# Nanobody variants against the synaptotagmin-16 C2 domain

The target is the C2 domain of human synaptotagmin-16. The binding site combines a largely hydrophobic patch of strand residues with neighboring loops and a short, charged helical segment.

Target sequence: KCGDLDVIFEYRAASQKLTVTIVRAQGLPDKDRSGVNSWQVHVVLLPGKKHRGRTNIQRGPNPVFREKVTFAKLEPRDVAACAVRFRLYAARKMTRERMMGEKLFYLSHLHPEGEMKVTL

Starting nanobody (VHH) sequence: EVQLVESGGGLVQPGGSLTLSCAASGFRIRFVNMAWYRQAPGKKRELVAGITDEGHTKYMDSVKGRFTISRDNAKNSVYLQMNSLRAEDTAVYYCATLISPDGRDSYSGEYVSLWGQGTLVTVSS

Predicted structure:
């Protein structure tokens, strides 16, 4: 486990869209200890891997993304059968990227809208 | 309301049979893997049988040949036929949905997205 990701889930049944806002990451390893200072979040809707998105790369110990990934054509009756997979990646000097953490959030557990923390 | 509701548990003699049913509401099971787990008093919850969205089955060794898992996507339900029951089959049986990363078929408990409330099966003389 390598840190926390602040996210917002918004599901609009009328438009059949789930929007996931990647707000920021916190508690990541310091540059001095980890050798990395560049971060990117990959987001996938499961099952089926065609629904995916990723953030821009952001720097710092607490990168701020404020980016939205929208999953369309998601019928209300299928929402609770889905999960969102988050992966945090870091660029390393000697390698191109390294997955630092992963978490599945099951939409069967979705609470009312609001900022929430996903621990990676 | 999103839930899994098990039924069909009860008291049965050794050698007897029971059919457990699991009805899903609030979502469709068509695209997810389903499983039955059980937990005896003082024991860890353990996988009994699993069935993928494509119909492939897996069983713990102690129930192979005695138990059969099946699914009916049109009725949004999963079943466990239990034959030749033994005292060691006494447990609370739980229905579960599973979503694993990368689409791999895994029945690890960490990939359970939803648990049912459980139904008690007691095998006793």
């Amino acid at each position: 486990k390598c840190g926390d990701l602040d996210v917002i889930f918004e599901y609009r049944a009328a438009s059949q869209k789930l929007t996931v806002t990647i707000v920021r990451a916190q508690g990541l390893p310091d540059k001095d200890r980890s050798g990395v200072n560049s971060w990117q979040v990959h987001v996938v809707l499961l099952p089926g891997k065609k629904h995916r998105g990723r953030t821009n790369i952001q720097r710092g110990p607490n990168p701020v993304f404020r980016e939205k990934v929208t999953f369309a054509k998601l019928e209300p009756r299928d929402v609770a059968a889905c999960a969102v997979r988050f992966r945090l990646y870091a660029a390393r000097k000697m390698t191109r990227e390294r997955m630092m953490g992963e978490k599945l959030f099951y939409l069967s557990h979705l609470h009312p809208e609001g900022e929430m923390k996903v621990t990676l | 309301e999103v839930q899994l509701v098990e039924s069909g548990g009860g008291l049965v003699q050794p050698g007897g049979s029971l059919t457990l049913s699991c009805a899903a509401s609030g979502f469709r099971i068509r695209f997810v893997n389903m499983a039955w787990y059980r937990q005896a008093p003082g024991k860890k919850r353990e996988l009994v049988a699993g069935i993928t969205d494509e119909g492939h089955t897996k069983y713990m060794d102690s129930v192979k040949g005695r138990f059969t898992i099946s699914r009916d996507n049109a009725k949004n339900s999963v079943y466990l036929q239990m034959n030749s029951l033994r005292a060691e089959d006494t447990a609370v049986y739980y229905c579960a949905t599973l979503i694993s990363p990368d689409g791999r078929d895994s029945y690890s408990g960490e990939y359970v997205s939803l648990w049912g409330q459980g139904t008690l099966v007691t095998v006793s003389s």

Residues are numbered sequentially along each chain, without an antibody numbering scheme. All structures here are predicted, and every outcome is computed from them rather than measured.

In the starting complex, the binder's Ile99, in CDR3, lies against target Leu46, Cys82, Ala83 and Tyr106. In the same loop, Pro101 meets target Leu104, and Tyr111 makes a backbone hydrogen bond to target Tyr106. The binder's framework Val2 and CDR1 Phe27 rest on target Ala80, and its Val32 on target Ala81. Each mutant is made from the best design so far, called the incumbent, and compared with it.

1. V112W+S113I sharply decreases predicted affinity. In the incumbent's CDR3, Val112 only grazes target Tyr106, while Ser113 lies against that residue and makes backbone hydrogen bonds to target Ser108 and His109. The mutant has no reliable placement on the target. The larger side chains may crowd this close approach, but their effects cannot be separated. The starting design stays.

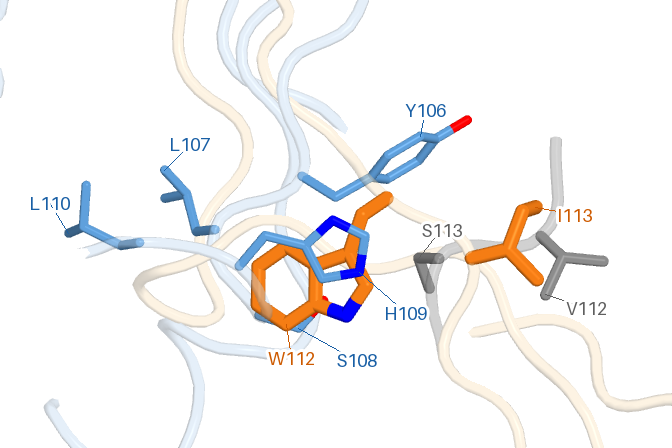
V112W+S113I is laid onto the earlier design's pose, with old side chains in gray, new ones in orange, and target residues including Tyr106, Ser108 and His109 in blue. In every panel, a dashed line is a polar contact in that particular model; the discussion ignores those that don't recur across predictions.

2. With R28T+E110D, computed binding goes far down. The binder's Arg28, in CDR1, leans on target Arg77 despite their like charges, and their backbones are hydrogen bonded. Glu110, in CDR3, hardly reaches target Tyr106. Losing the long arginine side chain seems the likelier cause, but the mutant gives no trustworthy complex to inspect, and neither change is kept.

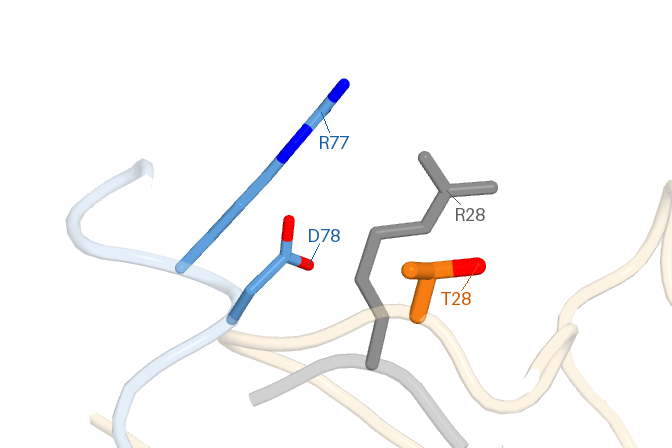
R28T is shown with target Arg77 and Asp78.

3. D102Y+S113T is predicted to be very damaging. The binder's Asp102, in CDR3, forms salt bridges with target Lys49, Arg85 and Arg87, which a neutral tyrosine cannot do. Threonine adds a methyl branch where binder Ser113 meets target Tyr106. Either change could account for the lack of a well-defined bound position, and both are dropped.

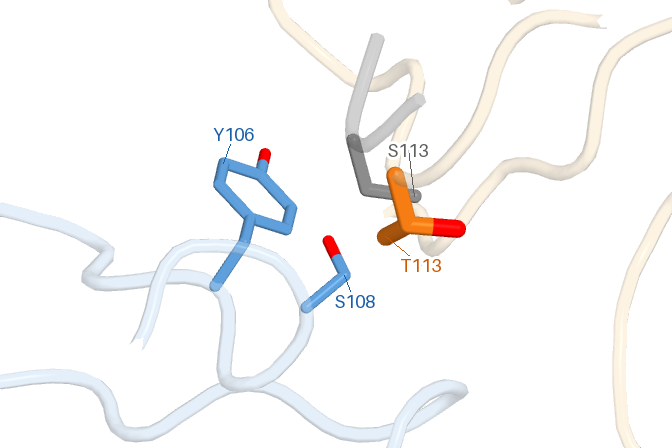
S113T is shown beside target Tyr106 and Ser108.

4. G26R increases predicted affinity. The binder's Gly26, in CDR1, only brushes target Arg77 and Ala80, and the arginine that replaces it has no lasting partner on the target. Nearby, however, binder Arg28 gains a salt bridge with target Glu75. The benefit may be indirect, since replacing a flexible glycine can restrict a loop and reposition its neighbors. This mutant becomes the incumbent.

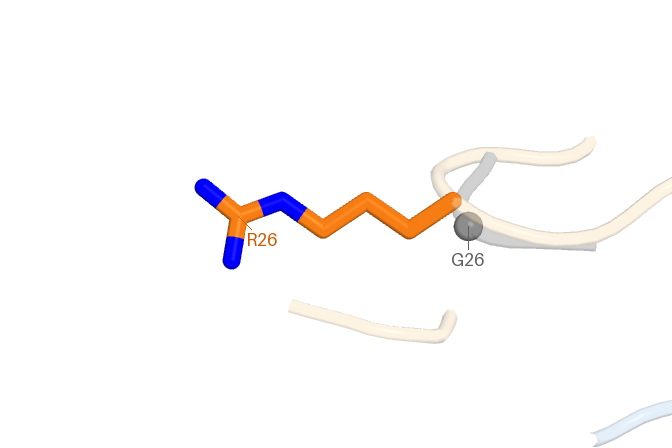
G26R is shown with no target residue near enough to draw.

5. S113R sends computed binding steeply down. The binder's small serine fits against target Tyr106 while its backbone bonds to target Ser108 and His109. With arginine, no dependable complex emerges, plausibly because a long side chain has no room where the chains run so close. The incumbent is unchanged.

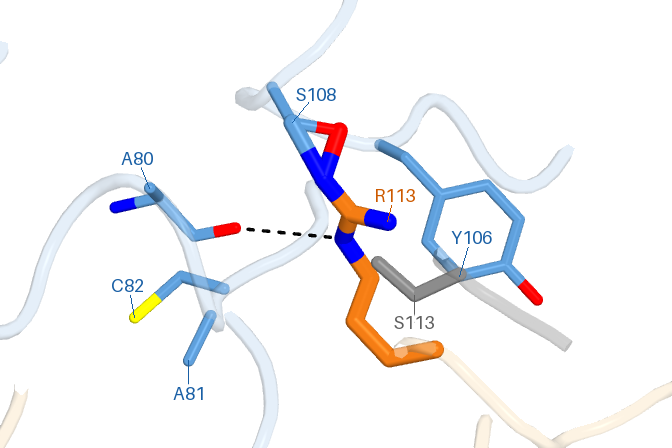
S113R is shown among target Ala80, Ala81, Cys82, Tyr106 and Ser108.

6. S113T causes a large decrease in predicted affinity. In place of serine's close fit at target Tyr106 and Ser108, the binder's whole position becomes uncertain. Even an extra methyl group appears to be too much here. This change could be enough to explain mutant 3, which leaves the effect of D102Y unknown. Ser113 is retained.

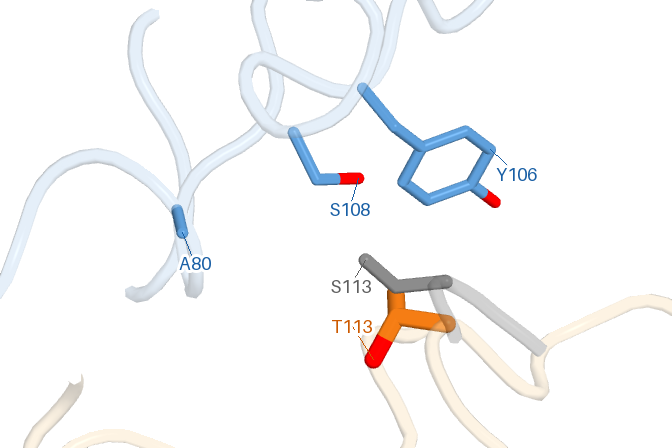
S113T is shown with target Ala80, Tyr106 and Ser108.

7. R28P is predicted to be severely damaging. The incumbent's Arg28 forms salt bridges with target Glu75 and Asp78, as well as its backbone hydrogen bond with target Arg77. Proline has neither a charge nor a backbone amide hydrogen, and it constrains the loop's shape. Any of these could explain why the mutant cannot be placed with confidence. Arg28 stays.

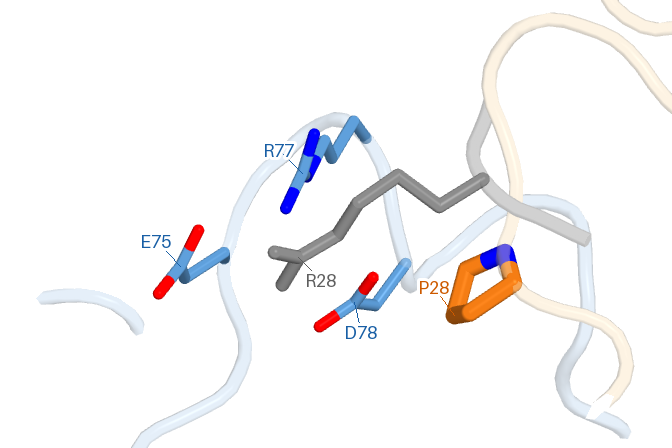
R28P is shown near target Glu75, Arg77 and Asp78.

8. Computed binding goes up with R104S. Neither arginine nor serine at this CDR3 position holds a consistent contact with the target, so the contacts do not explain the gain. One possibility is that less positive charge suits a loop that passes near the target's basic Lys49, Arg85 and Arg87. The change joins G26R in the incumbent.

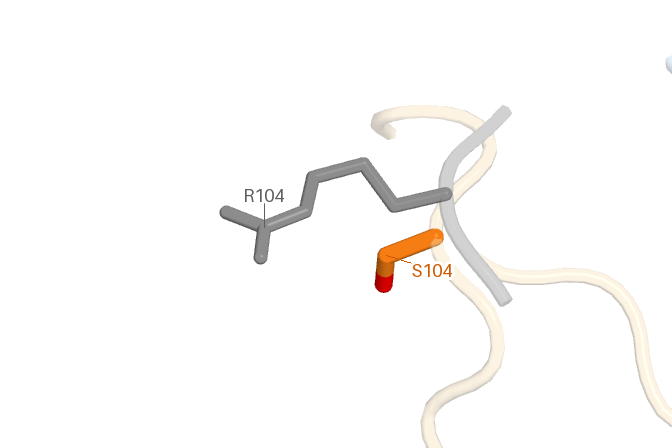
R104S is shown with no target residue within drawing range.

9. G103D decreases predicted affinity. The binder's Gly103, in CDR3, is in marginal contact with target Lys49, whereas aspartate lies against that lysine and hydrogen bonds to the backbone of target Gly48. The added contacts do not account for the decline. The loop may need glycine's backbone freedom, or the carboxylate may pay too much for shedding water. The change is not kept.

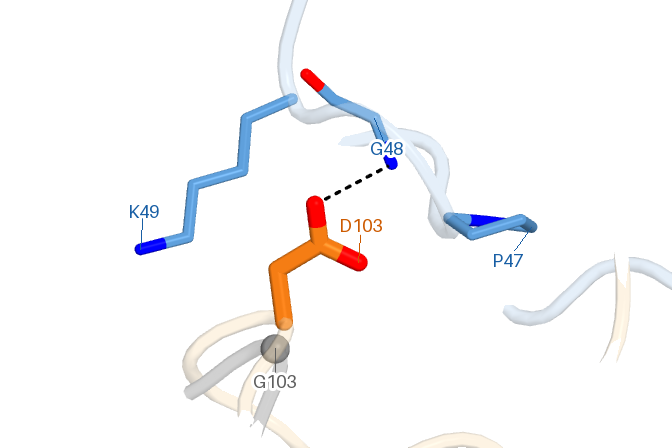
G103D is shown beside target Pro47, Gly48 and Lys49.

10. For R26G+R28T, computed binding goes down by a wide margin. The first change undoes the earlier gain at binder position 26, where arginine only skims target Arg77. The second removes the charge that pairs with target Glu75 and Asp78. No convincing bound arrangement remains, and both changes may contribute. The incumbent keeps both arginines.

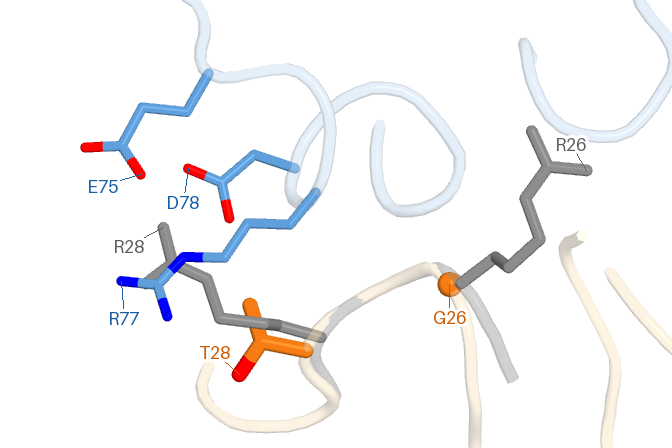
R26G+R28T is shown with target Glu75, Arg77 and Asp78.

11. R28T+E110D, now on a background carrying G26R+R104S, is again predicted to be highly damaging. Binder Glu110 is still peripheral to target Tyr106, while threonine cannot replace the salt bridges from binder Arg28 to target Glu75 and Asp78. The mutant's placement is unreliable, and it is set aside. Suspicion falls on R28T, although these pairs do not isolate it.

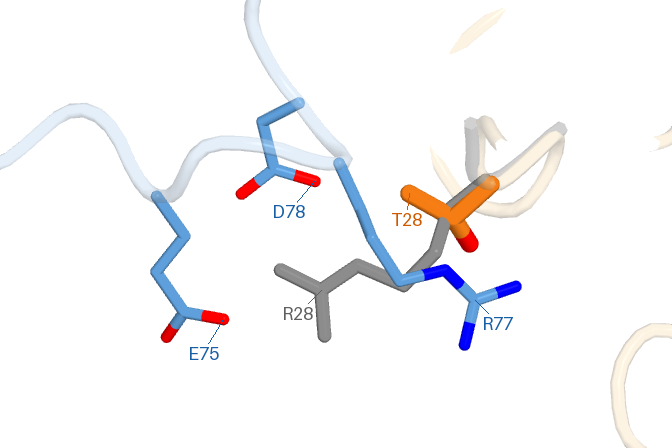
R28T is shown next to target Glu75, Arg77 and Asp78.

12. F31R+T52N is predicted to be advantageous. In CDR1, Phe31 scarcely reaches target Pro47, but arginine lies along that proline and hydrogen bonds to its backbone. Arginine suits such a spot because it has an aliphatic stem and a tip that donates hydrogen bonds. Position 52, in CDR2, has no stable target contact before or after. The contacts point to F31R, though a contribution from T52N cannot be excluded. Both are carried forward.

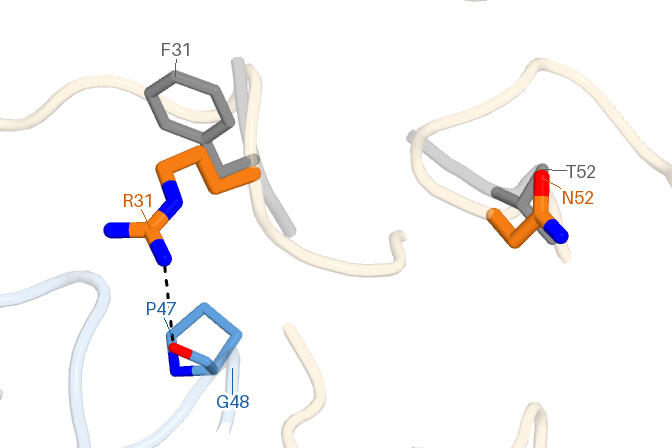
F31R+T52N is shown with target Pro47 and Gly48.

13. Predicted affinity decreases with F27L+I99V. Leucine at binder position 27 keeps the contact with target Ala80 and adds Ala81. Valine at position 99 keeps target Leu46, Ala83 and Tyr106 but no longer reaches Cys82. New contacts from binder Arg28 to target Asp78 and from binder Val32 to target Pro47 do not compensate. The shorter valine may underfill the hydrophobic patch, but F27L could share the blame. Neither is adopted.

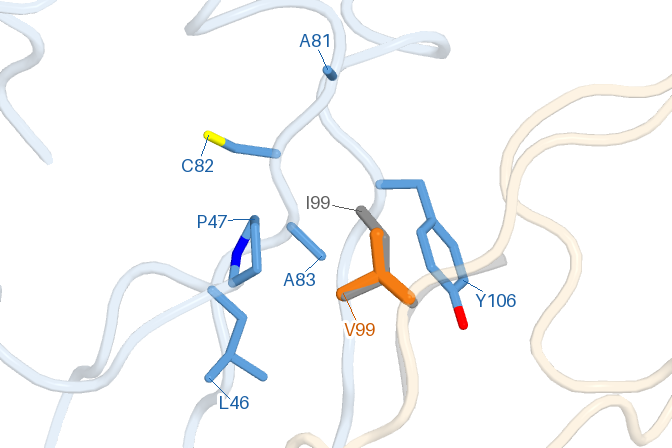
I99V is shown among target Leu46, Pro47, Ala81, Cys82, Ala83 and Tyr106.

14. I99A takes computed binding far down. Alanine still touches target Leu46 and Cys82, but loses Ala83 and Tyr106, including the backbone hydrogen bond to the latter. The binder's Arg31 also leaves target Pro47, and its Pro101 loses a backbone hydrogen bond to target Arg85. New salt bridges, from binder Arg30 to target Glu75 and from binder Arg31 to target Asp78, do not rescue it. Isoleucine's bulk seems to hold the wider interface in place, and Ile99 stays.

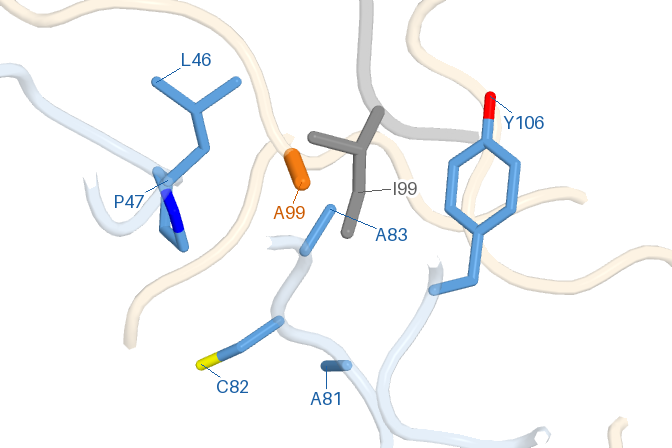
I99A is shown with target residues including Leu46, Cys82, Ala83 and Tyr106.

15. P101I is predicted to be strongly damaging. Isoleucine preserves this CDR3 position's contact with target Leu104 but not its backbone hydrogen bond to target Arg85. Hydrogen bonds also disappear from binder Arg31, Ile99 and Ser113 to target Pro47, Tyr106 and Ser108, respectively. In exchange, binder Ile99 reaches target Ala81 and binder Asp102 gains a salt bridge with target Arg85. Such scattered effects suggest that proline's rigid ring sets the loop's shape. The incumbent stands.

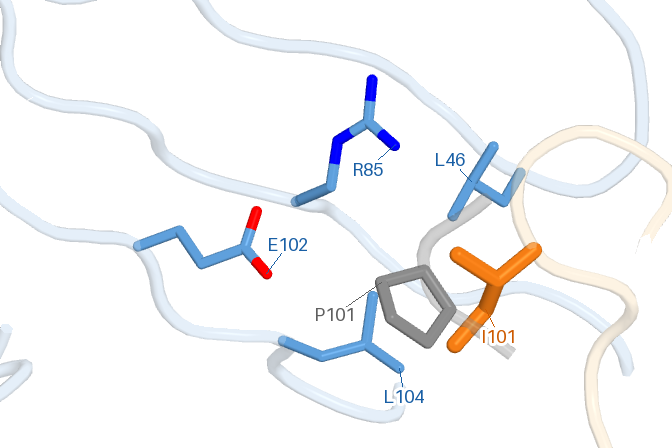
P101I is shown near target Leu46, Arg85, Glu102 and Leu104.

16. R28G+I99Q greatly decreases predicted affinity. Glycine removes the binder side chain that pairs with target Glu75 and Asp78, and glutamine puts a polar amide where isoleucine covers target Leu46, Cys82, Ala83 and Tyr106. The mutant has no clearly defined binding position, and the loss cannot be divided between the changes. Neither is kept.

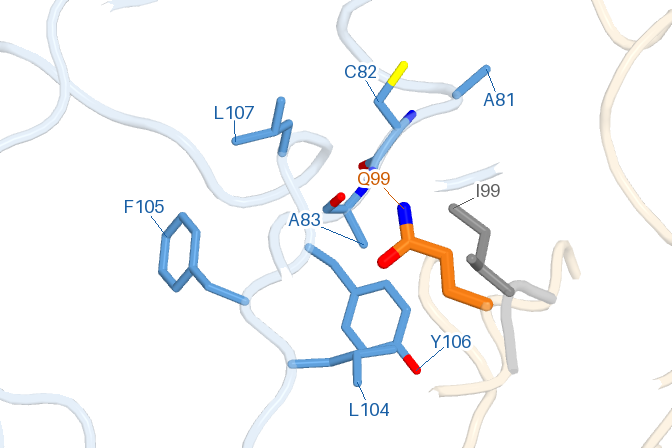
I99Q is laid onto the earlier design's pose, with target residues including Cys82, Ala83, Leu104 and Tyr106.

The best design of the series carries G26R+F31R+T52N+R104S. Its predicted affinity is far higher than that of the start, and its interface is modelled with confidence.

Final sequence: EVQLVESGGGLVQPGGSLTLSCAASRFRIRRVNMAWYRQAPGKKRELVAGINDEGHTKYMDSVKGRFTISRDNAKNSVYLQMNSLRAEDTAVYYCATLISPDGSDSYSGEYVSLWGQGTLVTVSS

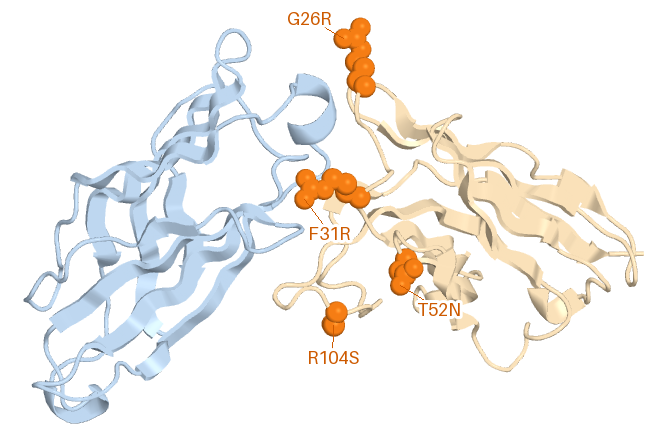
The whole final complex is shown with the target in pale blue, the binder in pale orange, and side chains that differ from the start as orange spheres.

Against this target, the predictions favor a CDR3 that fits closely around target Tyr106. Binder position 99 does best with the hydrophobic bulk of isoleucine, which also covers target Leu46, Cys82 and Ala83. Position 101 favors proline beside target Leu104, and position 113 favors a small, unbranched serine beside target Ser108 and His109. Backbone hydrogen bonds from these residues and binder Tyr111 complete the fit.

In CDR1, the predictions favor arginine at position 28, facing target Glu75 and Asp78, while binder Phe27 and Val32 join framework Val2 in covering target Ala80 and Ala81. Arginine at binder position 31 appears to suit target Pro47, though it is seen only together with Asn52. Arg26 and Ser104 improve the binder's computed binding with little direct contact. The changes to avoid in the binder are enlarging Ser113, shrinking Ile99, putting isoleucine at 101 or aspartate at 103, and giving up Arg28. A new contact alone is no assurance of higher predicted affinity.